# Editing a minibinder against a Bacillales thioredoxin-like protein

The covered surface of this thioredoxin-like protein consists of a helix, the loop leading into it and a neighbouring tryptophan-bearing loop. A 71-residue minibinder meets it with helices 2, 3 and 4. All structures here are predicted, and every change in binding is calculated from them rather than measured.

Target: MEKLESVAQFARLLEENRRFFLLKHSLTCPISQAAFEEYESFANDYGEIDYYYLAVQEARPLSDHIAETFHVKHESPQAILFNQENVAWHASHWKITAETLAKAVESEI

Starting binder: QNYMRLLSGMSKEEAVEYMENELRRALRQRGASEEEQELMVRFIKRQAKKLSKEALINLFIQMLEEIRAHQ

Predicted complex (target, then binder):
Amino acid sequence: MEKLESVAQFARLLEENRRFFLLKHSLTCPISQAAFEEYESFANDYGEIDYYYLAVQEARPLSDHIAETFHVKHESPQAILFNQENVAWHASHWKITAETLAKAVESEI
Amino acid sequence: QNYMRLLSGMSKEEAVEYMENELRRALRQRGASEEEQELMVRFIKRQAKKLSKEALINLFIQMLEEIRAHQ
């Protein structure tokens, strides 16, 4: 998994990768820590796609940019699947599970 | 507030069982599936292996507050 810190990094990623996951993670939220651990475990088991995250406390401009650009209400934790420069799927809070992540990626080949 | 007094009076093992039941109940009230409940229960159990009882109680209180605030 790779950490994103800036809008410029994200813009390049979006241009260069057909599909990837991004997790908006809150460093101070236990629900977000639970989701992060689930996301990390899923990433280790499913290597067919790339996995990124941002820490909202460290990358608020990027977090705001994503919500504004793609019209996805900001939440943390929030997992987003990007496909062909668009949001294909997202889920927040305790809805970020191995099952929902698997269903999302399997629907977006 | 009341959780700290109540849970401090239990063994850690008893407190963890109470926390699991309360987390499931709070999540069910928000429509969470069994899988979503189990995810949170696994998490609090992992934290119990790492944290003191006091730190774990504080974590539990924060988790409940976040679950209830999501509405």

Edits always refer to the binder. Each mutant is compared with the parent, the best design so far.

## Around the target's Pro30 and Trp94

What does L27N/E66R/I67V do to the starting design? It is predicted to destabilize the complex greatly. The pose shifts, and polar Asn27 loses leucine's contact with target Trp94. Arg66 gives up glutamate's hydrogen bond to the target's Ile31 backbone, while the smaller Val67 no longer reaches Ile31.

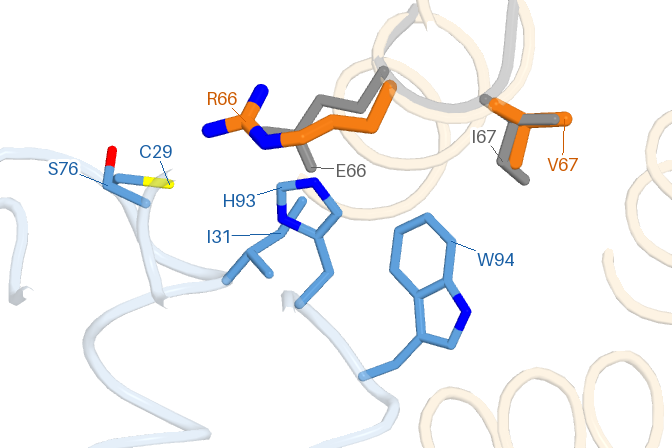
E66R and I67V near target Ile31, His93 and Trp94, with the old binder overlaid on the new pose (old side chains gray, new orange, target blue). Dashes in these pictures mark polar contacts in a single prediction; only those that persist from model to model count as bonds in the text.

How does M4R/L59T/Q62K compare? It ranks better and becomes the parent. Thr59 and Lys62 still lie against target Pro30, Lys62 keeps the hydrogen bond to the Thr28 backbone, and Arg4 makes no lasting contact. These similar contacts leave the gain unexplained.

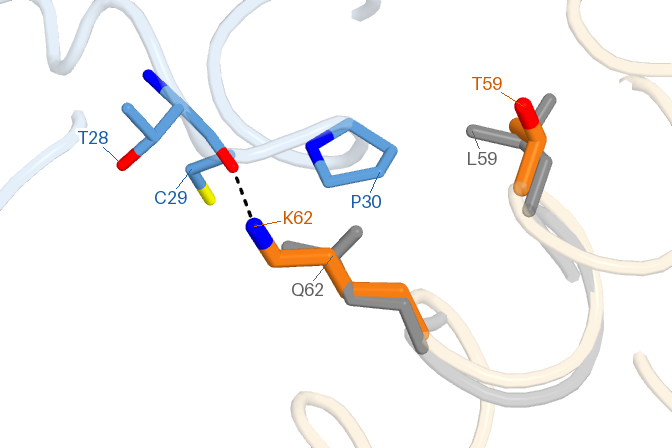
Q62K and L59T beside target Thr28, Cys29 and Pro30.

What follows from A32H/F43L/I67L? The mutant is expected to be a much weaker binder, with no reliable placement. The parent's Phe43 spans target Pro30, Gln33, Ala34 and Glu37, which a smaller leucine may cover poorly. The other edits alter residues near target Trp94 and could also contribute.

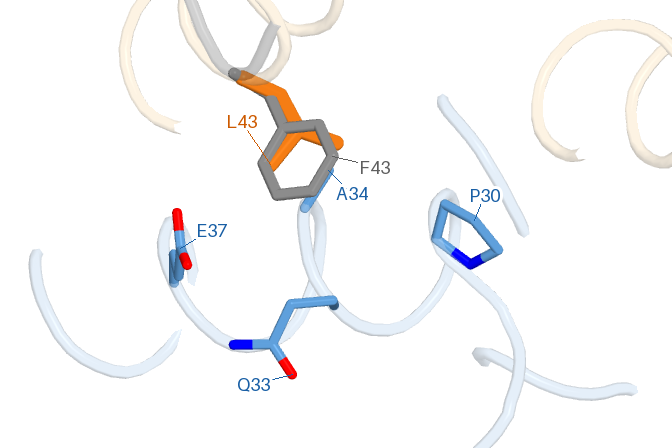
F43L overlaid on the parent's pose, with target Pro30, Gln33, Ala34 and Glu37.

Where does L27M/R42L/E66I lead? It ranks far worse, in a shifted pose. Met27 still touches target Trp94, but uncharged Leu42 cannot keep arginine's salt bridge to Glu38. Ile66 trades the target's Cys29 and Ile31, backbone hydrogen bond included, for His93 and Trp94.

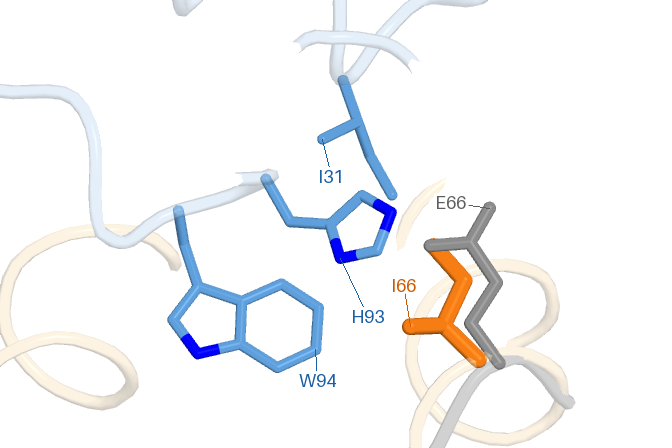
E66I near target Ile31, His93 and Trp94, with the old binder overlaid on the new pose.

## The target's Trp94 loop and neighbouring glutamates

What is the effect of E35Q/L39H/K62Y? It is predicted to be very harmful. Gln35 loses glutamate's hydrogen bonds to target Thr97 and Glu99, while Tyr62 keeps the bond to Thr28. His39 gains hydrogen bonds to target Glu38 and the Ile96 backbone, but these may not repay burying a polar ring where leucine sat.

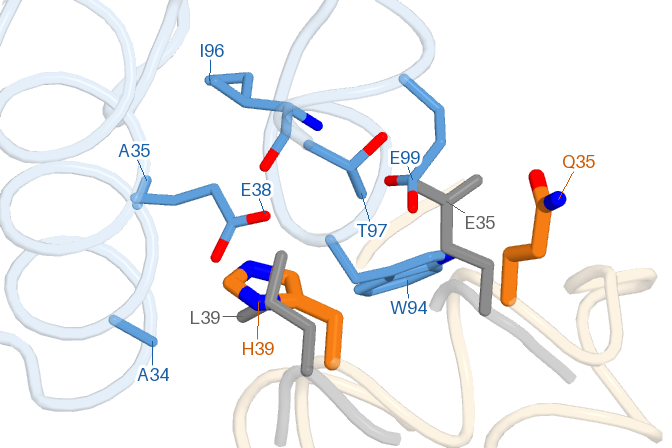
L39H and E35Q near target Glu38, Ile96, Thr97 and Glu99.

How does E35S/E36K/I67M fare? It ranks far worse, and its position on the target is uncertain. The parent's Glu36 rests against target Trp94 and Lys95, so a lysine there may be repelled, although the other edits also replace contacting residues.

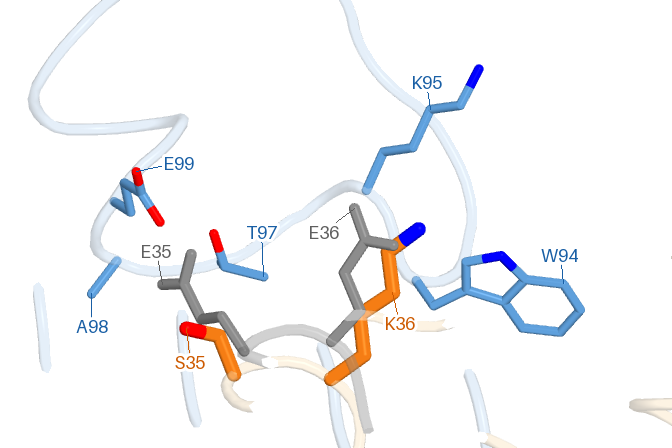
E36K and E35S near target Trp94, Lys95, Thr97 and Glu99.

What about L27Y/R30H/K62S? It is predicted to be severely damaging, with no dependable pose. The parent's Leu27 and Arg30 both lean on target Trp94, and rigid rings may fit there poorly. Serine may also be too short to reach the target's Thr28 backbone as Lys62 does.

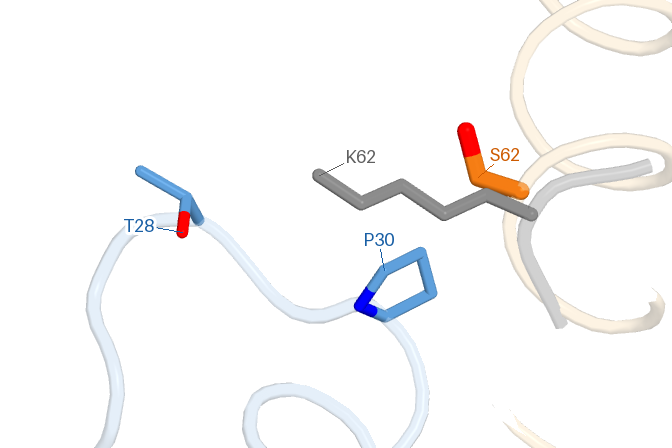
K62S beside target Thr28 and Pro30.

What does S33T/M40L/L64M bring? It is predicted to stabilize the complex and becomes the parent. Leu40 keeps methionine's hydrophobic contacts with target Ile31 and Trp94 but loses Ala34, and neither Thr33 nor Met64 steadily touches the target. Better packing within the binder is possible, but the contacts do not explain the gain.

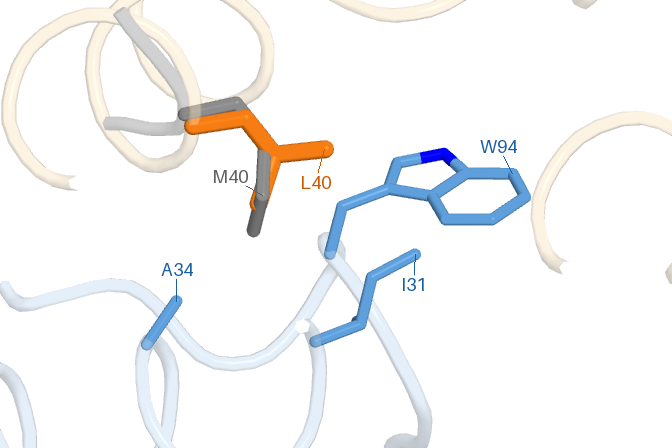
M40L beside target Ile31, Ala34 and Trp94.

How does E35A/L39M/K62Q turn out? It is predicted to be advantageous and is carried forward. Ala35 removes a negative charge near target Glu38 and Glu99. Flexible Met39 touches target Ala34 and Thr97 as well as Glu38 and Trp94, which the parent's leucine reaches. Gln62 restores the starting residue, keeping the Thr28 hydrogen bond. Reduced repulsion and fuller packing plausibly contribute together.

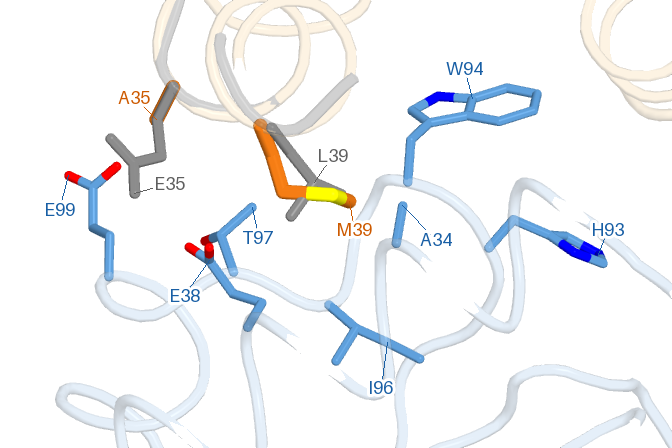
L39M and E35A near target Ala34, Glu38, Trp94, Thr97 and Glu99.

What happens with R30K/M39K/F43W? It is expected to be a weaker binder. Lys39 forms salt bridges with target Glu38 and Glu99 but abandons Ala34, Trp94 and Thr97, and the binder's Arg42 loses its own bridge to Glu38. Lys30 stays on target Trp94, and Trp43 adds a hydrogen bond to Glu37. The new polar contacts apparently fail to offset the losses.

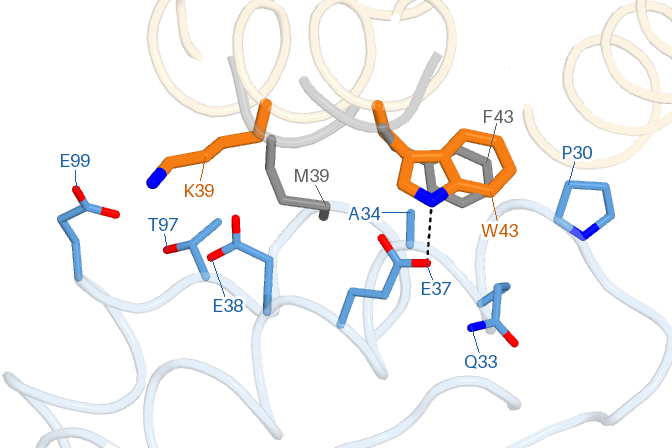
M39K and F43W near target Pro30, Ala34, Glu37, Glu38 and Glu99.

## Across the target's helix and flanking loops

How is the parent affected by A32V/R46P/H70F? The change is predicted to be very harmful. Val32 gains packing against target Trp94, and Phe70 keeps histidine's contacts with His93 and Trp94. Pro46, however, removes arginine's salt bridge to target Glu37 and probably distorts binder helix 3, whose Phe43 loses contact with target Pro30.

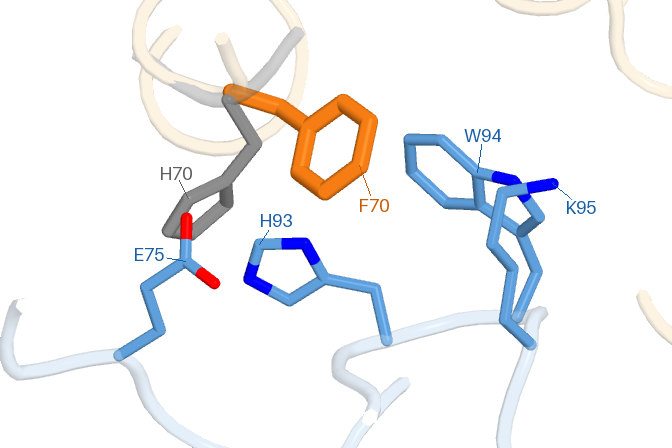
H70F near target His93, Trp94 and Lys95, with the old binder overlaid on the new pose.

Where does L27M/Q62R/E66M place? It ranks worse. Met27 and Arg62 preserve the earlier contacts, and Met66 adds target Pro30 to Cys29 and Ile31. Yet the binder's Thr59 comes off Pro30 and its Ile67 off Trp94, so the edits may unsettle neighbouring packing.

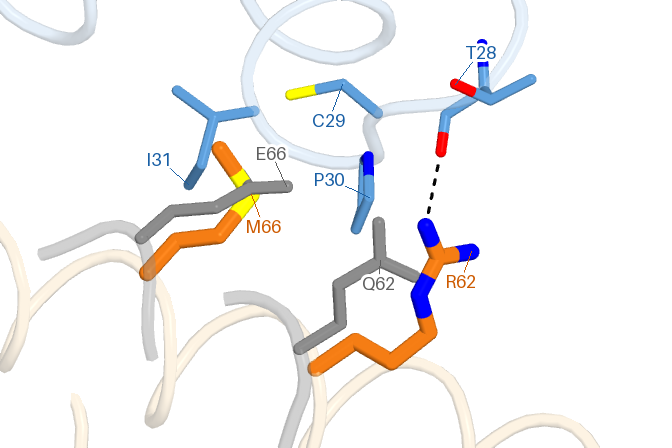
E66M and Q62R beside target Thr28, Cys29, Pro30 and Ile31.

What comes of M39E/L40I/M63T? It is predicted to destabilize the complex severely. Glu39 puts a negative charge beside target Glu38 and loses methionine's other contacts. Ile40 loses target Ile31, and short Thr63 only grazes Pro30 and Ile31, which Met63 covers. Repulsion and thinner hydrophobic packing are both likely costs.

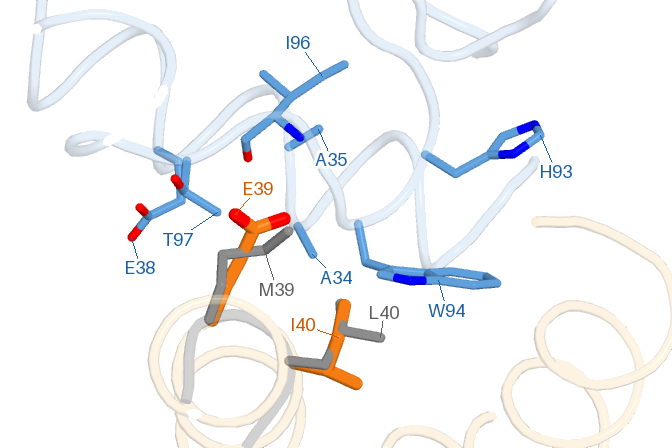
M39E and L40I near target Ala34, Glu38, Trp94 and Thr97.

How does E13A/E17R/I44L perform? It is predicted to be harmless but ranks about the same, so the parent stays. None of these positions holds a lasting target contact before or after, which fits the lack of change.

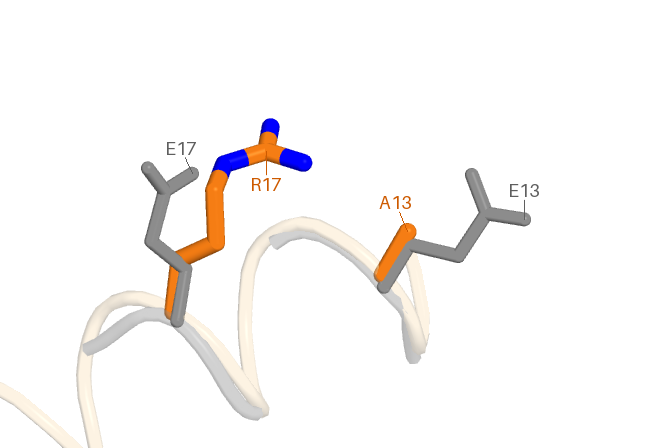
E13A and E17R, with no target residue close enough to draw.

What does R42Y/M63Y/Q71F do? The mutant is expected to be a far weaker binder and has no trustworthy pose. Tyrosine cannot reproduce Arg42's salt bridge to target Glu38, and may be too bulky where Met63 meets Pro30 and Ile31. The parent's Gln71 has no steady contact to lose.

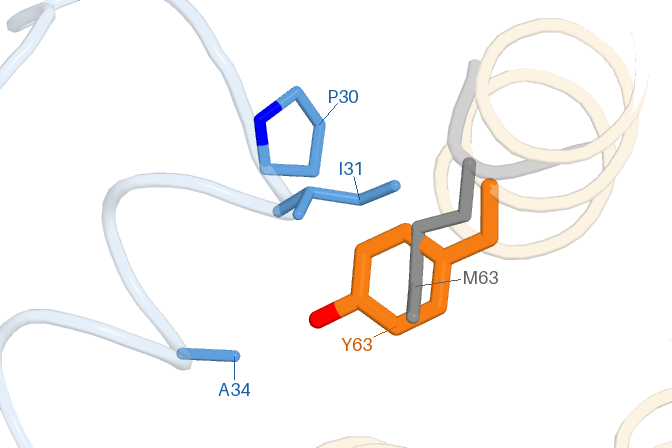
M63Y beside target Pro30, Ile31 and Ala34.

What results from R30K/L40F/F43M? It ranks far worse and cannot be placed with confidence. Phe40 may crowd target Ile31 and Trp94, where leucine fits, while Met43 removes the flat ring lying across the target helix. R30K also appears in an earlier mutant that keeps its Trp94 contact, so it seems a less likely cause.

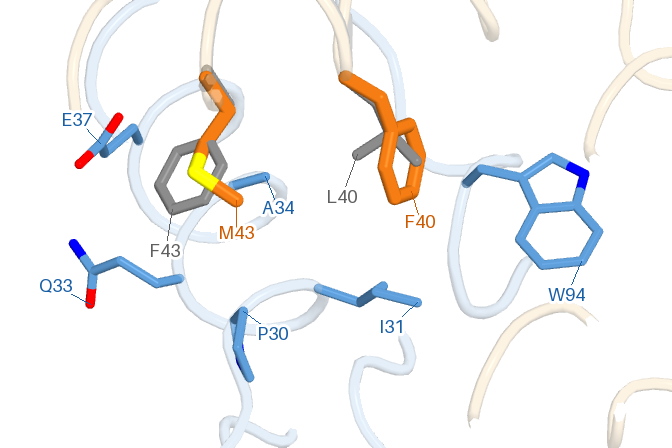
F43M and L40F near target Pro30, Ile31, Ala34, Glu37 and Trp94.

How does L27M/M39W/R46D compare? It is predicted to be highly damaging, with no credible pose. Tryptophan may overfill Met39's space between target Ala34 and Trp94, and Asp46 puts a like charge where arginine pairs with Glu37. Met27 keeps its Trp94 contact in earlier mutants, making it a weaker suspect.

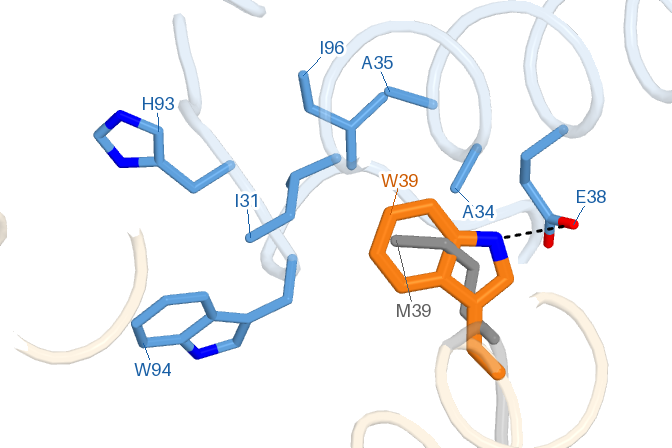
M39W near target Ala34, Glu38, Trp94 and Ile96.

## The whole interface

The best design is the E35A/L39M/K62Q mutant, which carries M4R/S33T/E35A/L39M/M40L/L59T/L64M relative to the start. It ranks far better than the start, and its interface is predicted with confidence.

Final binder: QNYRRLLSGMSKEEAVEYMENELRRALRQRGATEAEQEMLVRFIKRQAKKLSKEALINTFIQMMEEIRAHQ

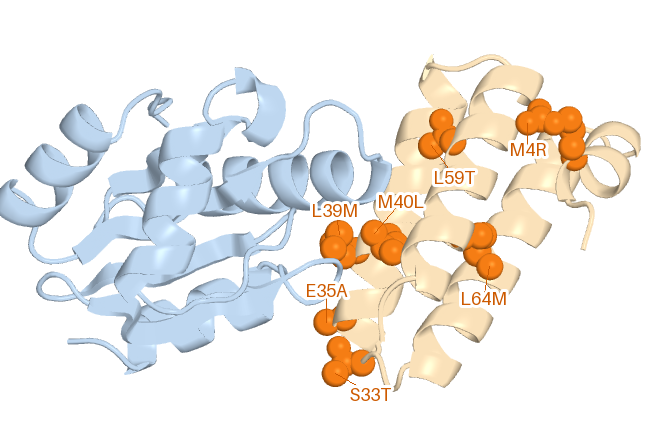
The final complex, with the target pale blue, the binder pale orange and side chains that differ from the start as orange spheres.

Because edits come in groups, preferences at single positions remain inferences. The predictions favor a hydrophobic centre on the binder: methionine at 39 and leucine at 40 against target Trp94, phenylalanine at 43 across the target helix, and methionine at 63 over Pro30 and Ile31. The binder's Leu27, Arg30, Glu36, Ile67 and His70 complete the cover of Trp94.

Around that centre, the predictions favor arginines at binder positions 42 and 46, pairing with target Glu38 and Glu37. Glutamine or lysine at 62 can bond to the target's Thr28 backbone, and the best design keeps glutamate at 66 beside Cys29 and Ile31, with a small, uncharged alanine at 35.

The predictions disfavor polar or charged residues at 39, even when they add hydrogen bonds or salt bridges. They also argue against bulky rings at 39, 40 and 63, smaller side chains at 43 and 63, proline within helix 3, and acidic residues facing the target's glutamates.